# Editing a minibinder against a Burkholderiales helix-turn-helix regulator

The starting design is a 68-residue minibinder with four helices, set against a helix-turn-helix transcriptional regulator from Burkholderiales. All structures and binding effects described here come from computer prediction, not laboratory tests.

Target: MLREERKKLRNEPPKNLTAHEYAIAIEVALKREIGASRHAVKTLCKLTNASERTVQNWLAGVRGPSAVHLILLAQNFSSVRSTIMFLSGQEGQYAVGSEIIVDLLFEAIALLTQQ

Starting design: SIPYIYYELRQAAREIKESPDYQKAFNKLDEEGQELIDEIANLDDDADEDTVDNIFRQLLRIIAKIKA

Here is the predicted structure of the unmutated complex.
């Protein structure tokens, strides 16, 4: 058997979720569902009753939603619900997470392509 | 289910490593980021459910470093 001798991923999730990591996770989930256009901003404002600046900060990954806003987003977007499950360490039980992880891979690439 | 997600992850990671379109961006990743993509490209089908959650969290950390 020609198994890779590469380092296996750790079995433990990182212990400390940071606010910035949370903000990035929700940004990617929202962009998948609705994009980042002017239409997306207006729609999210209507759904959450948040200000335009607040929604722009979510879509830029600068600041994650408050708990109440997160619940409102989760009511409307399956990618947000799946992201909450990943952040909680529960998504391994549900086979619907590949798109979110692939989106994170290509988000990293897009940022680096921009220099 | 789990094996299906690993196939998609492996294919995406391999594309990032191998495509000329992504070579410049891949080379800008630090050692941790490049090692993670290498590990994803070679995931075993029998990796457990915690593996997916760990990949997710490590990718968030890498993106946070890029944006810092």
């Amino acid at each position: 058997m020609l198994r890779e001798e590469r380092k296996k991923l750790r079995n433990e999730p990182p212990k400390n979720l940071t606010a910035h990591e949370y903000a990035i996770a929700i940004e990617v989930a929202l962009k998948r569902e609705i994009g980042a256009s002017r239409h997306a901003v207006k729609t999210l404002c209507k759904l959450t009753n948040a200000s335009e600046r607040t929604v722009q900060n979510w879509l830029a990954g600068v600041r994650g939603p408050s708990a109440v806003h997160l619940i409102l987003l989760a009511q409307n977007f399956s990618s947000v619900r799946s992201t909450i499950m990943f952040l909680s360490g529960q998504e391994g039980q549900y086979a619907v997470g590949s798109e979110i992880i692939v989106d994170l891979l290509f988000e990293a690439i897009a940022l680096l392509t921009q220099q | 289910s789990i094996p299906y997600i690993y196939y998609e992850l492996r294919q995406a990671a391999r594309e990032i490593k191998e495509s000329p379109d992504y070579q410049k961006a891949f080379n800008k990743l630090d050692e941790e980021g490049q090692e993670l993509i290498d590990e994803i490209a070679n995931l075993d089908d029998d990796a457990d459910e915690d593996t997916v959650d760990n990949i997710f969290r490590q990718l968030l950390r890498i993106i946070a470093k890029i944006k810092a």

The binder's first two helices lie along the target's C-terminal helix, from S98 to L112. Its third touches target L105 and the N-terminal region. Its fourth reaches across target E21, I24, F86, L87 and L104. Each step edits the incumbent, the best design so far, and is compared with it.

## Step 1

Q: Binder A25, in helix 2, rests against target I109 and L112. What does A to G at position 25 do?

A: The predicted effect is neutral, and the incumbent stays. Glycine only grazes target I109, L112 and T113, so the lost methyl group seems to contribute little.

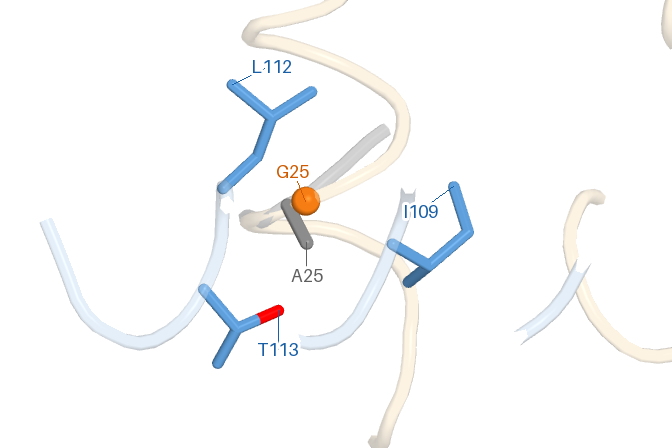
A to G at position 25 beside target I109, L112 and T113, with the old side chain gray, the new one orange and target residues blue. Throughout, dashed lines are the polar contacts of just the one model drawn; the text goes by what most predictions agree on, which may be fewer bonds.

## Step 2

Q: Binder E39, in helix 3, leans on target L9. How does E to D at position 39 fare?

A: It ranks about level and is not kept. The shorter acid retains both the charge and the contact with target L9.

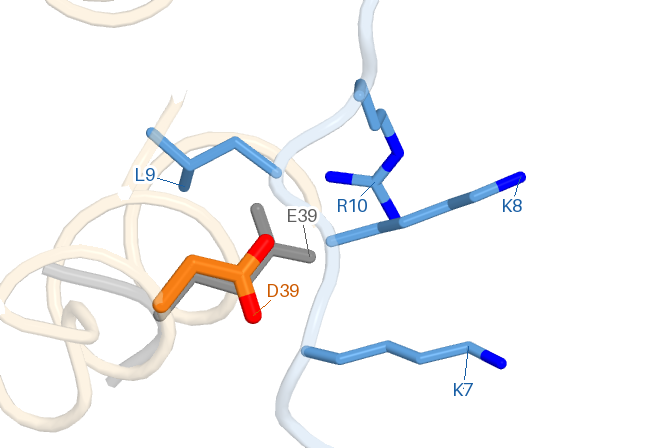
E to D at position 39, with target K7, K8, L9 and R10.

## Step 3

Q: Binder L29, in a loop, packs against target L112. What follows from L to V at position 29?

A: The design ranks lower and is dropped. Valine still meets target L112, but binder K28 loses its packing and hydrogen bond to that residue, and binder A25 shifts from target I109 to T113. The shorter, branched side chain probably unsettles this corner.

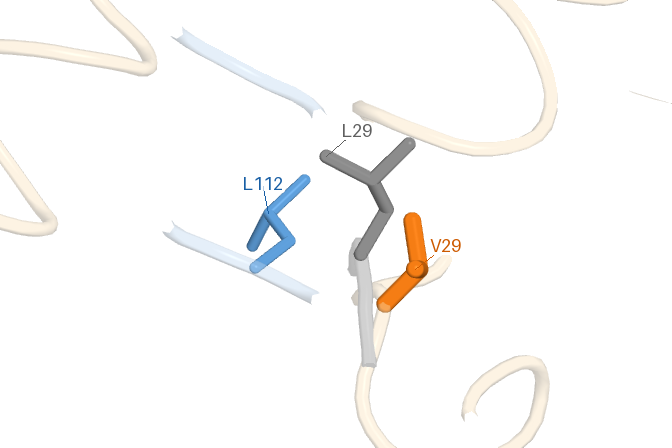
L to V at position 29, with target L112.

## Step 4

Q: Binder E39 touches target L9. What about E to Q at position 39?

A: The ranking hardly moves, so the incumbent remains. Glutamine leaves target L9 and just brushes N11. In this design, neither the charge nor that contact appears important.

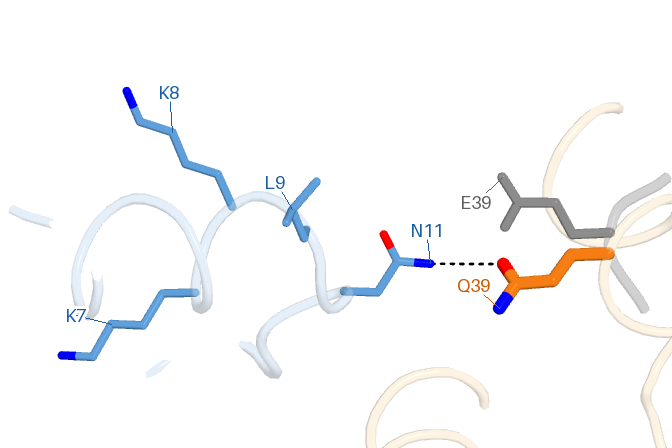
E to Q at position 39, with target K7, K8, L9 and N11.

## Step 5

Q: Binder I16, in helix 1, sits against target L105, F106 and I109. What happens with I to R at position 16?

A: The predicted effect is strongly negative, and the edit is discarded. The binder can no longer be placed with confidence, so there are no new contacts to read. A long, charged side chain is likely too costly to bury against this hydrophobic patch.

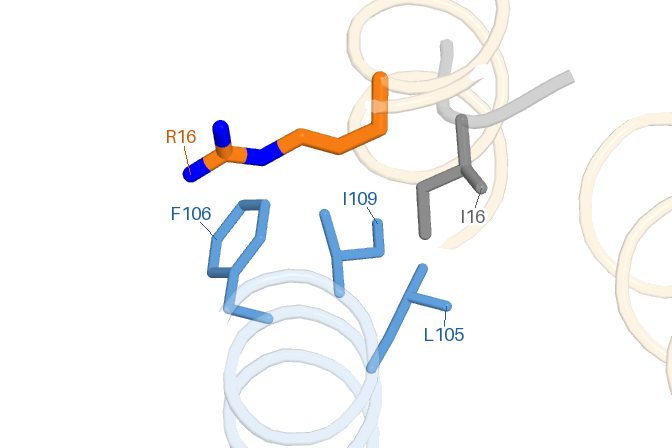
I to R at position 16, with target L105, F106 and I109.

## Step 6

Q: Binder L60, in helix 4, nestles among target E21, I24, A25 and L104. How does L to F at position 60 compare?

A: It ranks lower, leaving the incumbent in place. Phenylalanine meets the same residues, but binder V52 loses target F86, binder R57 loses target P14, and binder D50 comes near the like-charged target E12. Although binder D53 gains a salt bridge to target K15, the bulkier ring may push the helix out of its fit.

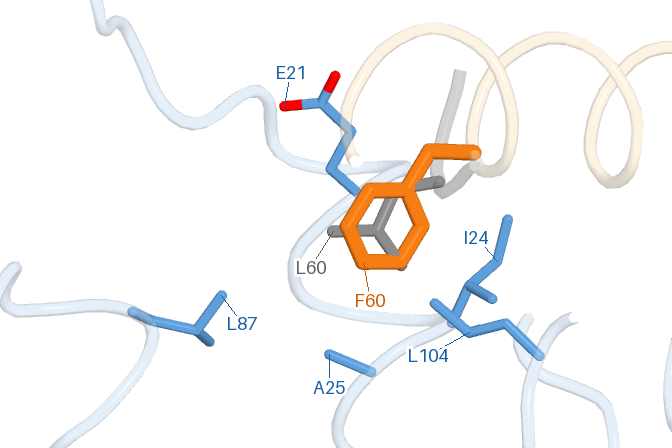
L to F at position 60, with target E21, I24, A25, L87 and L104.

## Step 7

Q: Binder I37, in helix 3, contacts target L105. What comes of I to E at position 37?

A: The predicted effect is negative, and the edit is set aside. Glutamate finds no stable partner on the target, and new polar contacts elsewhere evidently do not compensate. A carboxylate is probably a poor replacement for hydrocarbon beside a leucine.

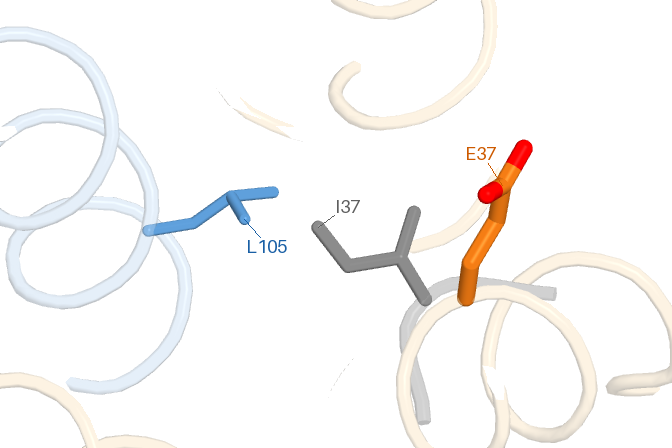
I to E at position 37, with target L105.

## Step 8

Q: Binder E49, in the loop before helix 4, lies against target G92. Does E to N at position 49 matter?

A: The rank is essentially unchanged, and the edit is not adopted. Asparagine skims target E91 and Q93, while packing elsewhere is reshuffled. This position does not seem to need its charge.

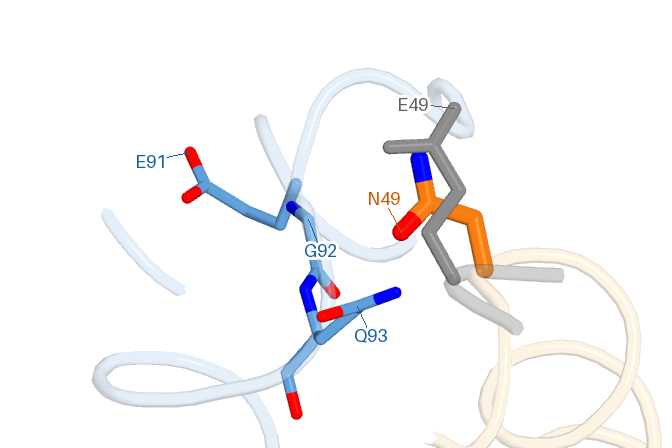
E to N at position 49, with target E91, G92 and Q93.

## Step 9

Q: Binder D53, near the start of helix 4, touches target G89. What does D to P at position 53 bring?

A: The design ranks higher and becomes the incumbent. Proline lies along target G89, Q90 and E91. Nearby, binder V52 picks up target I101, while binder F56 trades I101 for target A25 and T83. Proline is often comfortable in a helix's first turn, and here it may help by fitting the target loop and removing a negative charge near E91.

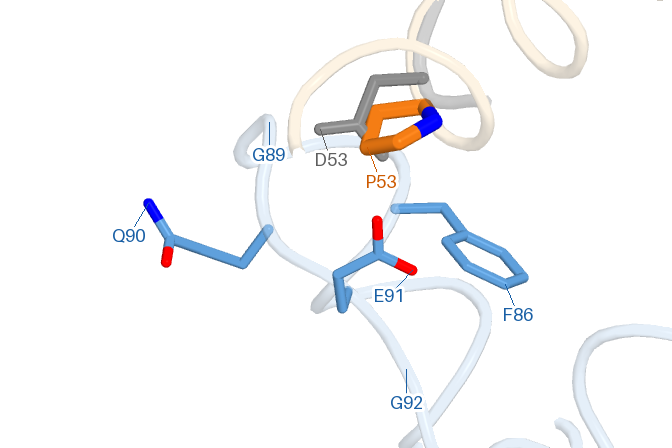
D to P at position 53, with target F86, G89, Q90, E91 and G92.

## Step 10

Q: Binder K67, at the end of helix 4, packs against target I24 and L111 and forms a salt bridge with E27. How does K to T at position 67 fare?

A: The predicted effect is negligible, so lysine stays. Threonine keeps target L111 and hydrogen-bonds to H20, which may offset the lost salt bridge.

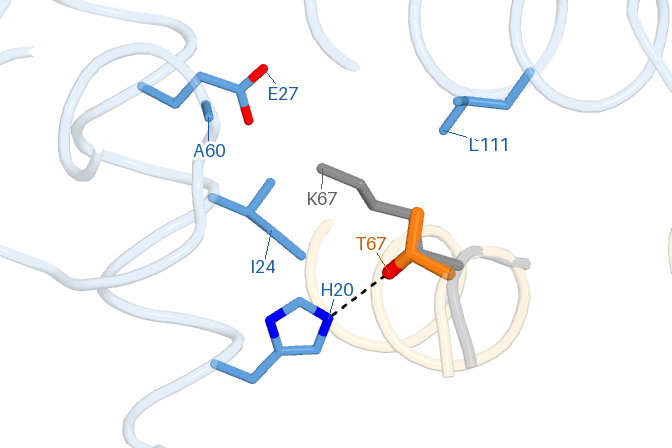
K to T at position 67, with target H20, I24, E27, A60 and L111.

## Step 11

Q: Binder F56, in helix 4, contacts target A25, T83, F86, L87 and L104. What is the result of F to H at position 56?

A: The predicted effect is positive, and this design takes over as the incumbent. Histidine keeps target F86, L87 and L104, gives up A25 and T83, and reaches I101. Binder R57 regains target P14 but loses its salt bridge to E21. A smaller ring may sit more easily here, though the contacts do not clearly explain the gain.

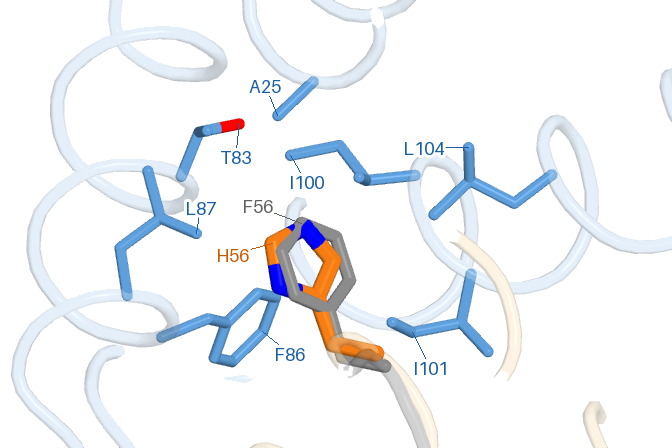
F to H at position 56, with target A25, T83, F86, L87, I101 and L104.

## Step 12

Q: Binder D50, in the loop before helix 4, only brushes target E91. What does D to S at position 50 change?

A: It ranks alongside the incumbent and is not retained. Serine is just as loosely engaged with target E91, suggesting a position peripheral to the interface.

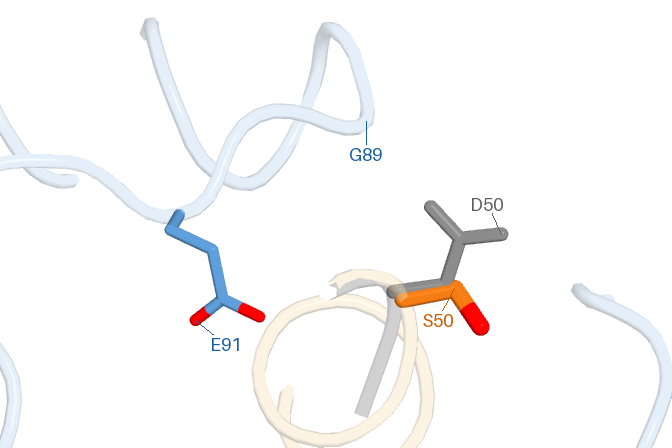
D to S at position 50, with target G89 and E91.

## Step 13

Q: Binder Q58, in helix 4, makes glancing contact with target E12 and P14. What follows from Q to F at position 58?

A: The ranking holds steady, and glutamine remains. Phenylalanine settles against target P14, a common pairing for aromatic rings, but that brings no evident advantage.

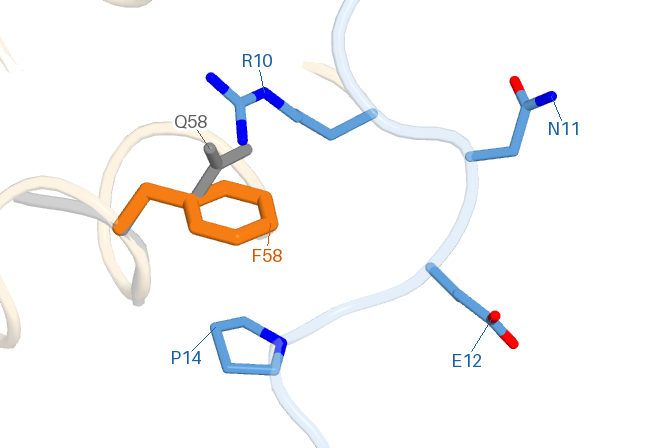
Q to F at position 58, with target R10, N11, E12 and P14.

## Step 14

Q: Binder A25 rests on target I109 and L112. How does A to V at position 25 compare?

A: The predicted effect is neutral, so alanine stays. Valine keeps those contacts and adds target T113. There seems to be room for extra bulk but no reward for it.

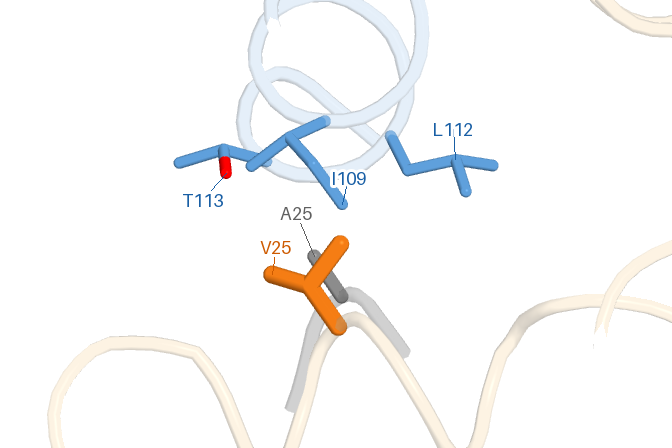
A to V at position 25, with target I109, L112 and T113.

## Step 15

Q: In the incumbent, which carries P53 and H56, binder E39 has no consistent target contact. What does E to D at position 39 do here?

A: This design ranks higher and is the new incumbent. Aspartate packs against target L9 and R10, forming a salt bridge with R10 and a hydrogen bond to its backbone. Binder D38 also pairs with target R10, and binder E35 hydrogen-bonds to R10 and N11. The same edit was neutral in step 2, so the intervening edits may have positioned the binder to let a short acid engage this loop.

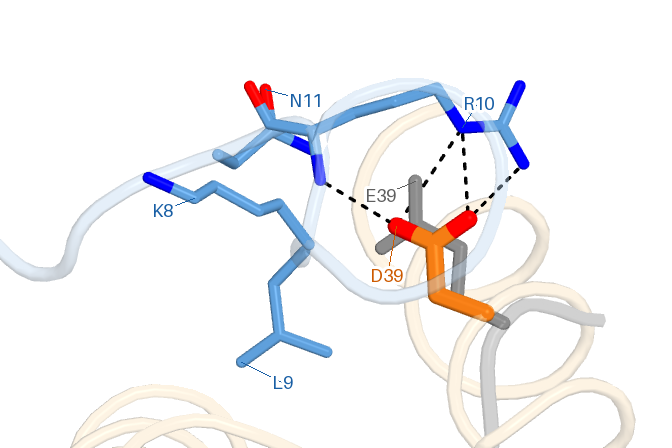
E to D at position 39, with target K8, L9, R10 and N11.

## Step 16

Q: Binder A25 still packs against target I109 and L112. What comes of A to G at position 25 in this incumbent?

A: It ranks about the same and is not carried forward. The glycine backbone hydrogen-bonds to target T113, while binder I37 loses target L105 and binder H56 loses target L104. Gains and losses may roughly cancel.

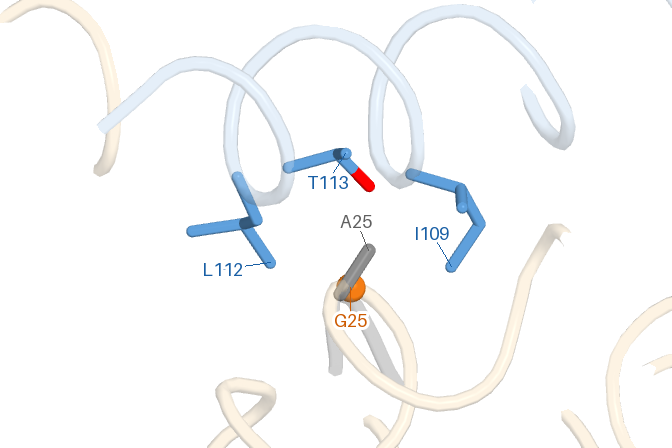
A to G at position 25, with target I109, L112 and T113.

## Step 17

Q: Binder E49 now only grazes target E91. What happens with E to D at position 49?

A: No clear effect is predicted, and the incumbent stands. Aspartate likewise skims target E91. As in step 8, this loop side chain seems to matter little.

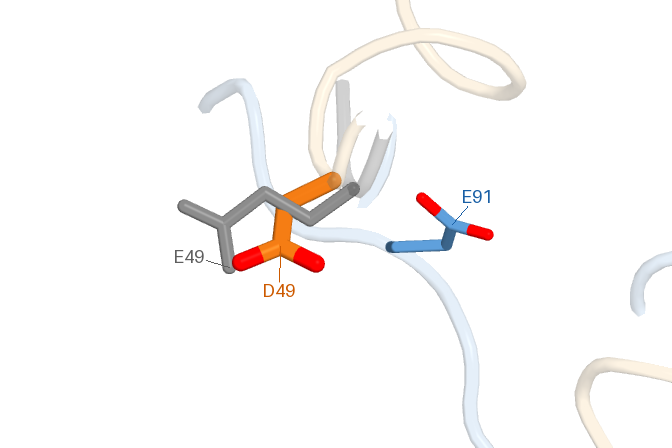
E to D at position 49, with target E91.

## Step 18

Q: Binder Q58 now packs against target N11 and hydrogen-bonds to its backbone. How does Q to R at position 58 fare?

A: The predicted effect is negative, so glutamine is retained. Arginine only brushes target R10 and P14. Binder N54 picks up a bond to the target N11 backbone, but binder E35 loses its hold on target R10. Unlike the uncharged phenylalanine of step 13, tried before these contacts formed, arginine may repel R10 and disturb the network around it.

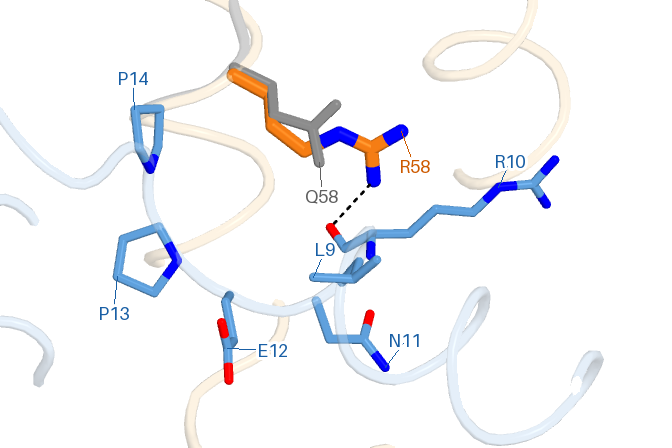
Q to R at position 58, with target R10, N11 and P14.

## The final design

The best design is the one from step 15, combining D to P at position 53, F to H at position 56 and E to D at position 39. It ranks far higher than the start, and its interface is predicted with confidence.

Final design: SIPYIYYELRQAAREIKESPDYQKAFNKLDEEGQELIDDIANLDDDADEDTVPNIHRQLLRIIAKIKA

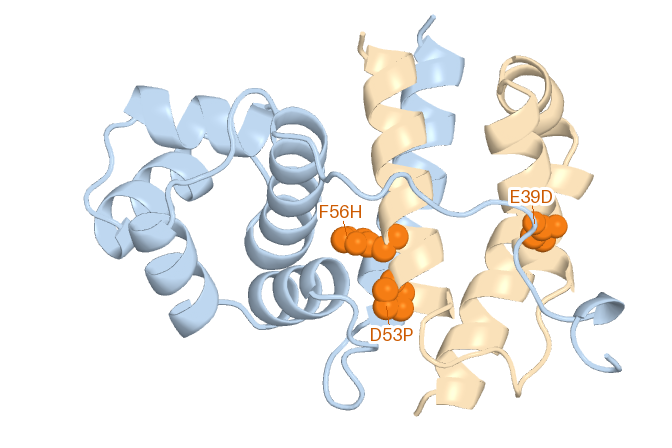
The whole final complex, with the target pale blue, the binder pale orange and the side chains that differ from the start as orange spheres.

## What this target wants from a binder

The predictions favor hydrophobic side chains along the target's C-terminal helix: binder I16 against target L105, F106 and I109, binder I37 against L105, and binder L29 against L112. Charged replacements at 16 and 37 are disfavored, especially arginine at 16, as is valine at 29.

On binder helix 4, they favor moderate size and close fit. That means proline at 53 against the target's G89 to E91 loop, histidine at 56 by target F86 and L87, and leucine rather than phenylalanine at 60, by target I24 and L104.

Around target R10 and N11, they favor acidic and neutral polar partners. With P53 and H56 in place, binder D39 joins E35 and D38 in holding R10, while Q58 bonds to N11 and arginine at 58 is best avoided. Binder positions 25, 49, 50 and 67 tolerate the edits tried, with no predicted gain.